Design review of a nanobody against an ArnR1-like protein

The target is an ArnR1-like winged helix-turn-helix domain-containing protein from Capnocytophaga, possibly a single domain of it. The site is mostly helical, with some loop residues, and the binder is a 126-residue nanobody.

Target sequence: MLLEEKIYLLQLIRDVNKGEEVSIPSIDRRIIRKYPEIIYQGKLKMYLSDLEEEGYLAFVDAITLQLTQKGKDCLTLYKPQQE

Starting binder: QVQLVESGGGSVQAGGSLRLSCAASGNTFSIRVMGWFRQAPGKEREGVAALEIGKGKTYYADSVKGRFTVSLDNAKNTVYLQMNSLKPEDTALYYCAALAQYYSLSRGREVPELYWGQGTQVTVSA

Numbering is sequential along each chain and follows no antibody scheme. All structures and binding effects described here come from computation, not measurement.

At the start, the target's C74, L77 and Y78 form a hydrophobic patch against binder V33, F37, A50, A97 and L99. The binder's CDR3 also reaches target L3 and K6 and the acidic group of D50, E53 and E54. Salt bridges join binder R45 to target D73 and binder E113 to target K70. Each candidate carries mutations made on the running best, initially the starting binder.

Q101E is predicted to improve binding. In CDR3, Q101 rests against target L3, which the glutamate only grazes. Further along the loop, binder R109 gains salt bridges to target E53 and E54, while binder R107 loses its bridge to D50. The benefit may therefore come from rearranged charge pairs. Q101E is carried forward.

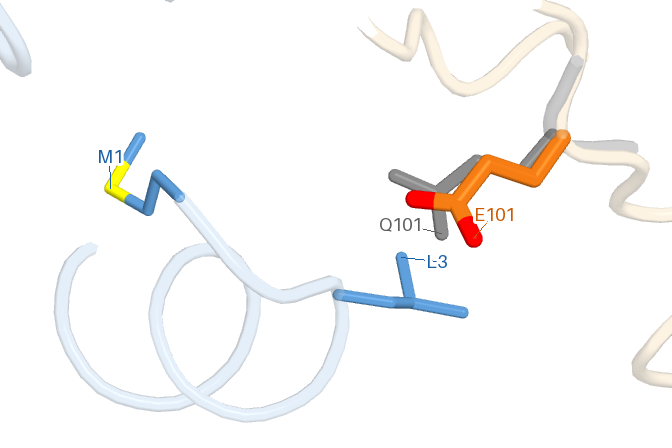
Q101E near target M1 and L3, with the old side chain gray, the new one orange and target residues blue. Throughout, dashed lines are the polar contacts of just the one model drawn; the discussion ignores those that don't recur across predictions.

The computed outcome of V111T is a less stable complex. Either side chain at this CDR3 position lies against target E54, but binder R109 loses its packing on D50 and its bridges to E53 and E54. New contacts from binder E101 to target L3 and from binder R107 to E54 apparently do not compensate. V111 stays.

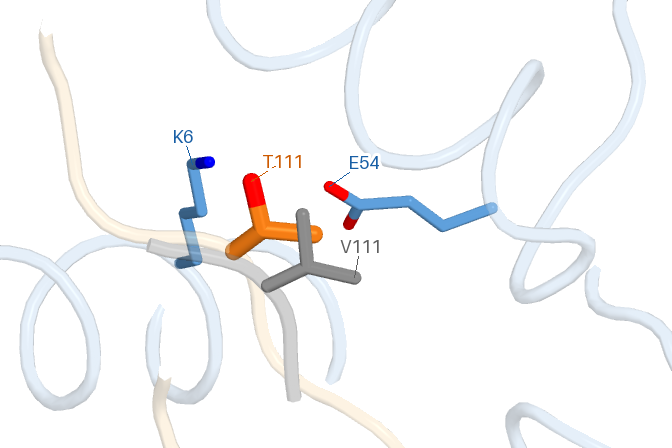
V111T beside target K6 and E54.

When L99Q and E113Y are introduced into the running best, predicted binding is greatly weakened. Of these CDR3 residues, L99 contacts target C74 and E113 pairs with target K70. The variant cannot be placed reliably, so its contacts are unknown. A polar amide on the hydrophobic patch or the loss of the charge pair could be responsible. Neither mutation is kept.

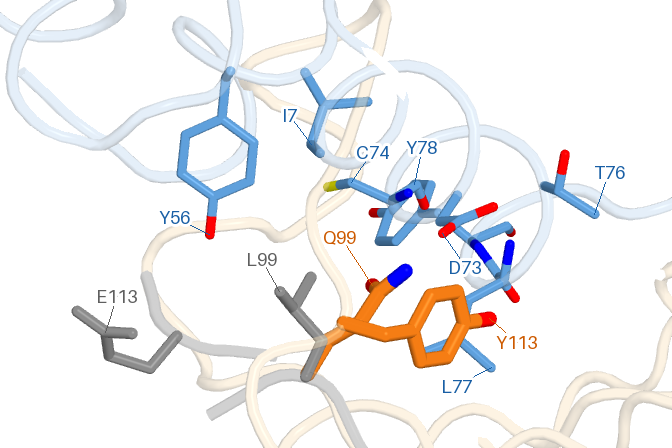
L99Q and E113Y overlaid on the earlier design's pose, with target Y56, D73, C74, L77 and Y78.

The G35I variant's affinity is estimated to be far lower than that of the running best. G35, in CDR1, just brushes target L77, and the variant has no dependable bound structure. There is probably too little room beside L77 for a branched side chain, and glycine remains.

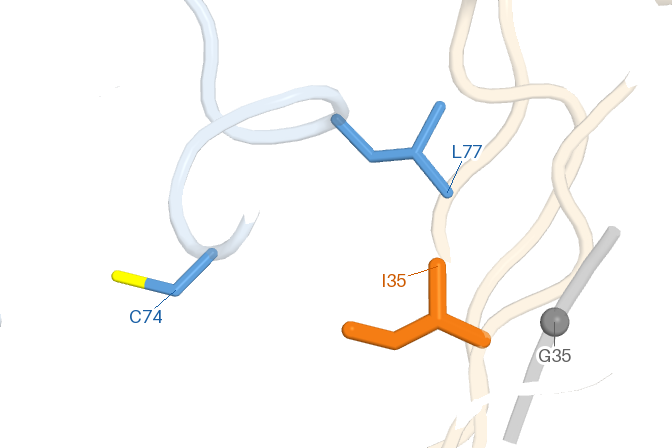
G35I with target C74 and L77.

If R109Y and L114D are introduced, binding is expected to weaken sharply. In CDR3, R109 bridges to target D50, E53 and E54, and L114 lies against target K70 and D73. How the variant would sit is uncertain. Tyrosine removes a charge suited to the acidic group, and aspartate brings a negative charge toward D73, so either could hurt. Both are dropped.

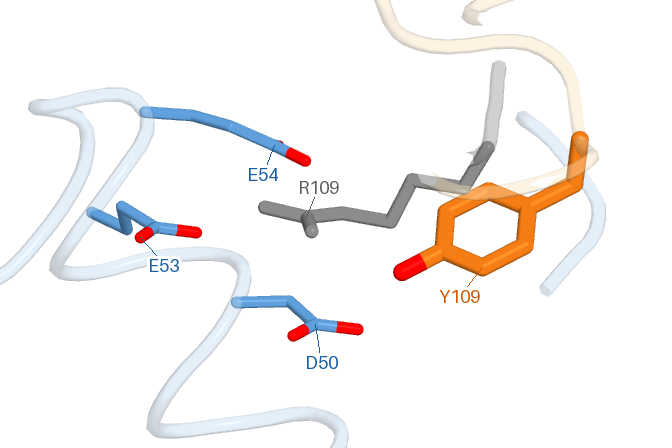
R109Y overlaid on the earlier design's pose, with target D50, E53 and E54.

L114W is predicted to weaken binding severely. The leucine's fit against target K70 and D73 gives way to a complex that cannot be modelled with confidence. Tryptophan may be too bulky for a space that suits a medium nonpolar side chain. L114 is retained.

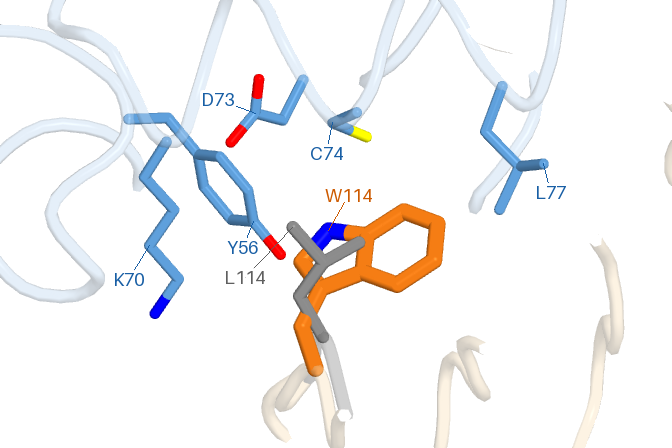
L114W among target Y56, K70, D73, C74 and L77.

The modelled outcome of G35R with V111F is a strongly destabilized complex. Both enlarge a residue facing the target, G35 by L77 and V111 by E54, and no trustworthy arrangement emerges. Crowding at position 35 would agree with G35I, although the phenylalanine may also contribute. The pair is discarded.

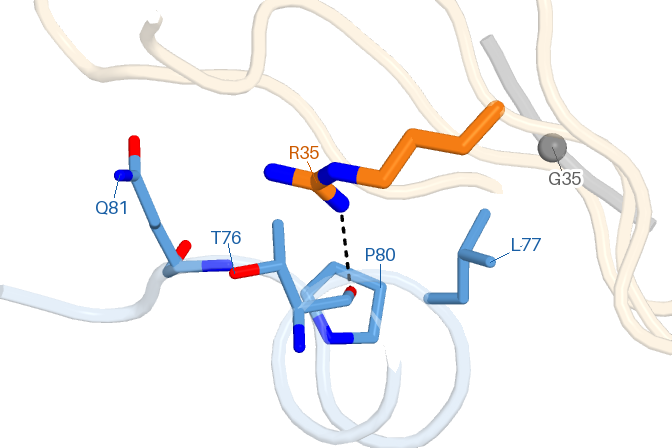
G35R with target T76, L77, P80 and Q81.

When V33I and R109Y are introduced, computed binding is much weaker. V33, in CDR1, sits against target L77 and Y78, while R109 serves the acidic group. The new contacts cannot be established. Both candidates containing R109Y fare badly, which casts suspicion on losing the arginine, but neither isolates it. The running best is unchanged.

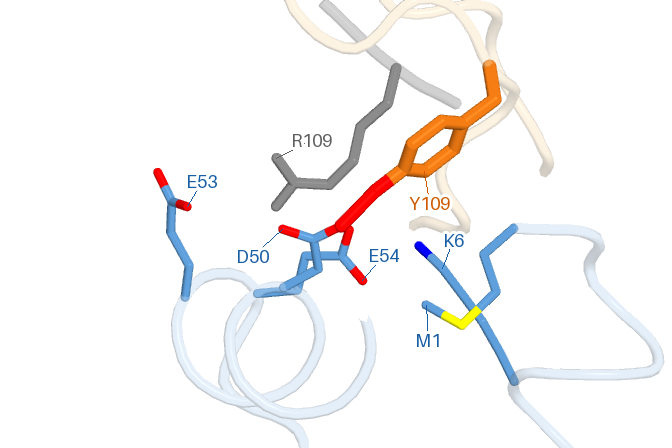
R109Y with target K6, D50, E53 and E54.

The E52K variant's affinity is estimated to be higher than that of the running best. In CDR2, E52 by now makes only glancing contact with target Y78, whereas lysine packs against it. No salt bridge appears, so a plausible explanation is that lysine's longer hydrocarbon stem suits the aromatic ring. E52K joins Q101E in the running best.

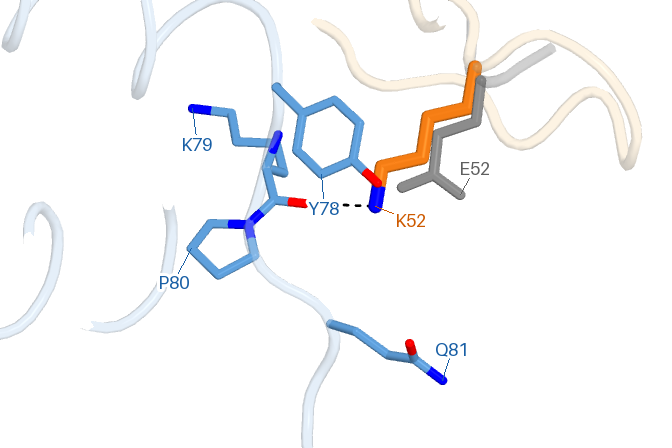
E52K beside target Y78, K79, P80 and Q81.

If L99M is introduced, binding is expected to weaken. Leucine now touches target L3 and C74, and methionine keeps both while also reaching Y78. The contacts do not explain the loss, though holding a more flexible side chain in place may carry a cost. L99 stays.

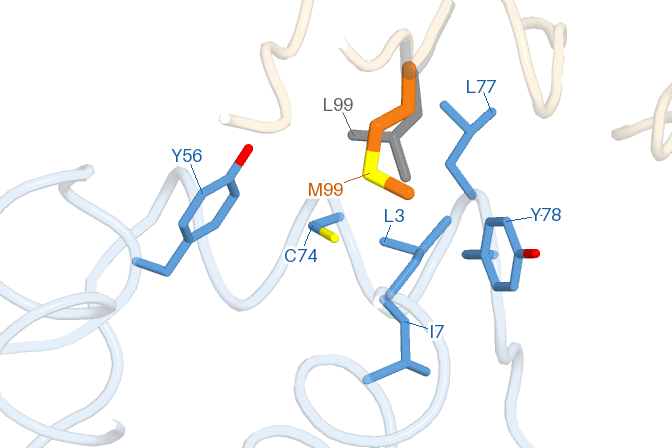
L99M among target L3, C74, L77 and Y78.

P112S has essentially no effect on predicted binding. This CDR3 proline lies against target K6 and Y56, with a backbone hydrogen bond to Y56. Serine hydrogen-bonds to both and still packs against K6. Elsewhere, binder R109 loses its packing on target D50 and its bridges to E53 and E54 but meets M46, while binder R107 pairs with D50 and binder E101 bonds to the L3 backbone. Gains and losses seem to cancel, and the mutation is not adopted.

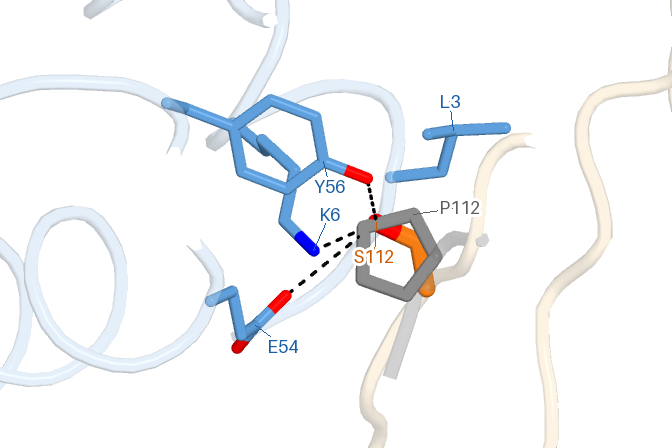
P112S with target L3, K6, E54 and Y56.

The computed outcome of K52Y is a complex of about the same stability. Tyrosine preserves the packing on target Y78 and adds a hydrogen bond to the backbone of target K79, while binder A97 loses touch with L77. This suggests that covering Y78 matters more here than a positive charge does. K52 is retained.

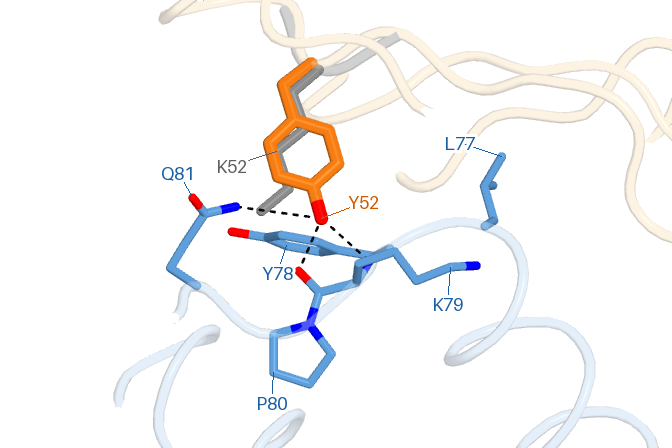
K52Y beside target L77, Y78, K79 and P80.

When A97W is introduced, predicted binding is drastically weakened. The small CDR3 alanine sits directly against target L77, and the variant finds no convincing placement. An indole ring probably cannot fit where a methyl group already reaches the target. A97 stays.

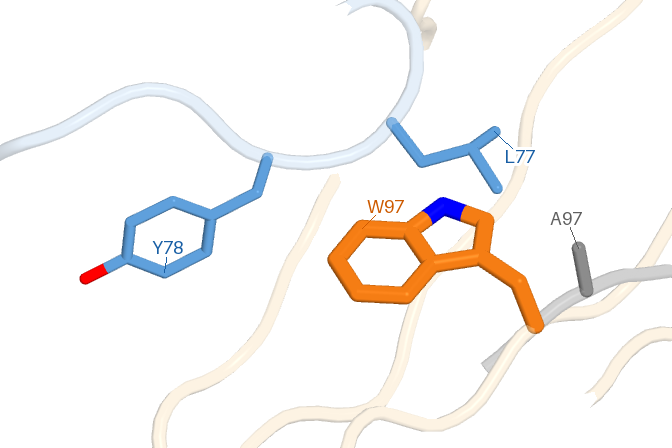
A97W with target L77 and Y78.

The V33M variant's affinity is estimated to fall below that of the running best. Methionine keeps valine's contacts with target L77 and Y78, but binder K52 comes away from Y78 and binder L99 from target L3. Binder R107 gains a hydrogen bond to the backbone of target E53. The longer side chain may disturb its neighbours' packing, and it is not kept.

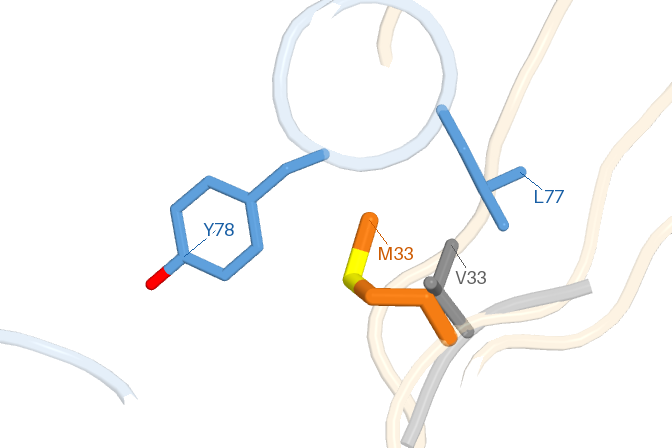
V33M against target L77 and Y78.

If V33T is introduced, binding is expected to weaken. Threonine still meets target L77 but loses Y78, and binder L99 again parts from target L3. Because threonine is close to valine in shape, this result and V33M together suggest that the position needs both compactness and a nonpolar surface. V33 remains.

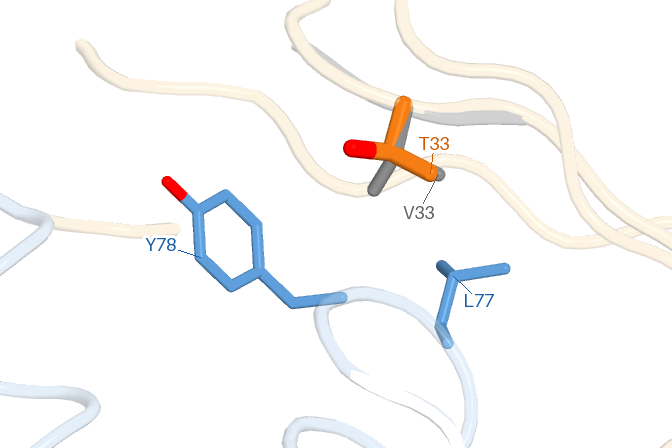
V33T against target L77 and Y78.

R32K with E101R makes little difference to predicted binding. In CDR1, R32 rests on target L3, whereas lysine only skims L3 and Y78. Arginine at 101 contacts L3 as the glutamate does. Binder L99 loses L3, and binder R107 gains a bond to the backbone of target E53. A negative charge at 101 thus looks dispensable, at least alongside K32. Neither mutation is carried forward.

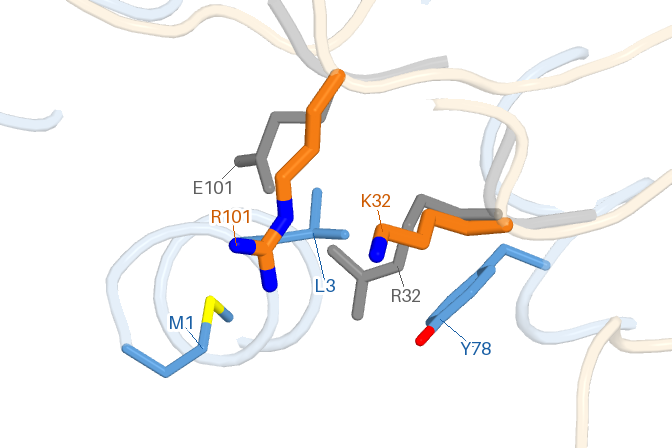
R32K and E101R near target M1, L3 and Y78.

The modelled outcome of A98L with L99W is a far less stable complex. In CDR3, A98 lies at the edge of contact with target L77, and L99 meets target L3 and C74. The variant's position is unresolved. Enlarging adjacent residues probably overfills this region, though their effects cannot be separated. Both are dropped.

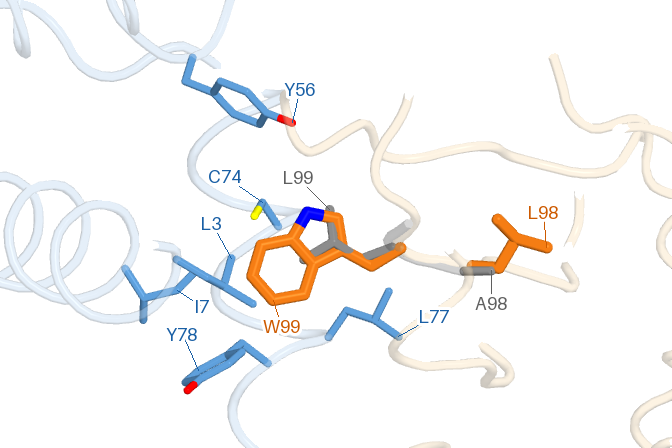
A98L and L99W among target L3, C74, L77 and Y78.

When Y59L and P112L are introduced, predicted binding is greatly improved. In CDR2, position 59 moves its contact from target K79 to P80, a good nonpolar partner for leucine. In CDR3, L112 trades packing on target K6 for L3, keeps the packing and backbone hydrogen bond to Y56, and adds a backbone bond to E54. Unlike proline, leucine has a backbone NH to donate, which may allow that bond. Binder L99 shifts from target L3 to L77, and binder R109 gains packing on E54. Better hydrophobic fit at either position could explain the gain, so neither mutation earns the credit alone. Both are carried forward.

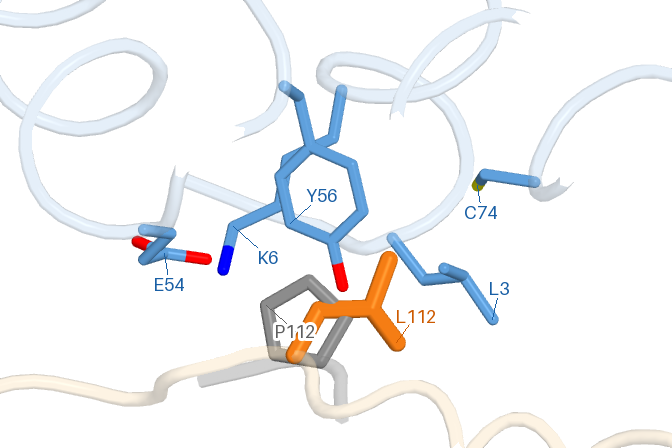
P112L with target L3, K6, E54 and Y56.

The V111P variant's affinity is estimated to be far lower than that of the running best. Proline lies against target E54 as valine does, but binder R109 loses its bridge to E53 and its packing on E54. V111T also disturbs R109, so valine may support a loop shape that presents the arginine to the acidic group. V111 stays.

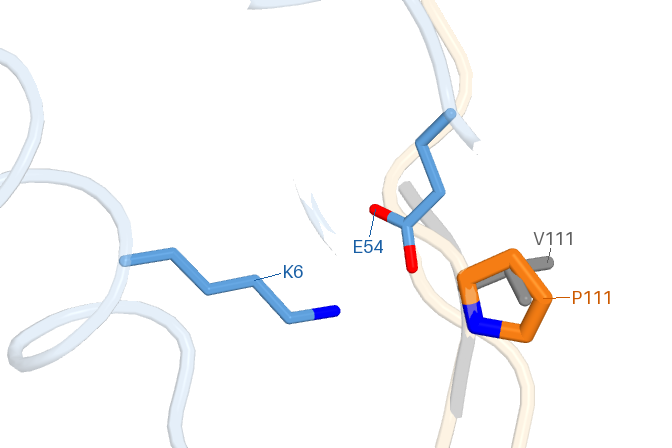
V111P beside target K6 and E54.

The best design overall carries E52K, Y59L, Q101E and P112L. It is predicted to bind far better than the starting binder, and its interface is modelled with confidence.

Final binder: QVQLVESGGGSVQAGGSLRLSCAASGNTFSIRVMGWFRQAPGKEREGVAALKIGKGKTLYADSVKGRFTVSLDNAKNTVYLQMNSLKPEDTALYYCAALAEYYSLSRGREVLELYWGQGTQVTVSA

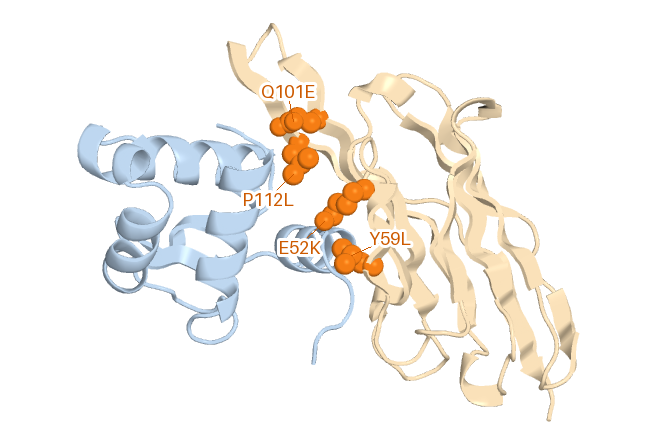
The whole final complex, with the target pale blue, the binder pale orange and the side chains that differ from the start as orange spheres.

The predictions favor a close, largely nonpolar fit around target C74, L77, Y78 and P80, supplied by binder V33, F37, A50, L59, A97 and L99. Positions 35 and 97 do best left small, valine is preferred to methionine or threonine at 33, and leucine to methionine at 99. Position 52 benefits from a side chain that covers target Y78, with lysine and tyrosine about equal.

At target D50, E53 and E54, the favored design presents positive charge through binder R107 and R109, with valine kept at 111. Leucine at 112, favored together with leucine at 59, covers target L3 and Y56 while its backbone bonds to E54 and Y56. Target K70 and D73 pair with binder E113 and R45, with binder L114 and W116 packed alongside. Positions 32 and 101, near target L3, appear more tolerant. Above all, the predictions argue against added bulk beside target L77 or at binder position 114, and against changes that draw R109 from the acidic group without enough in return.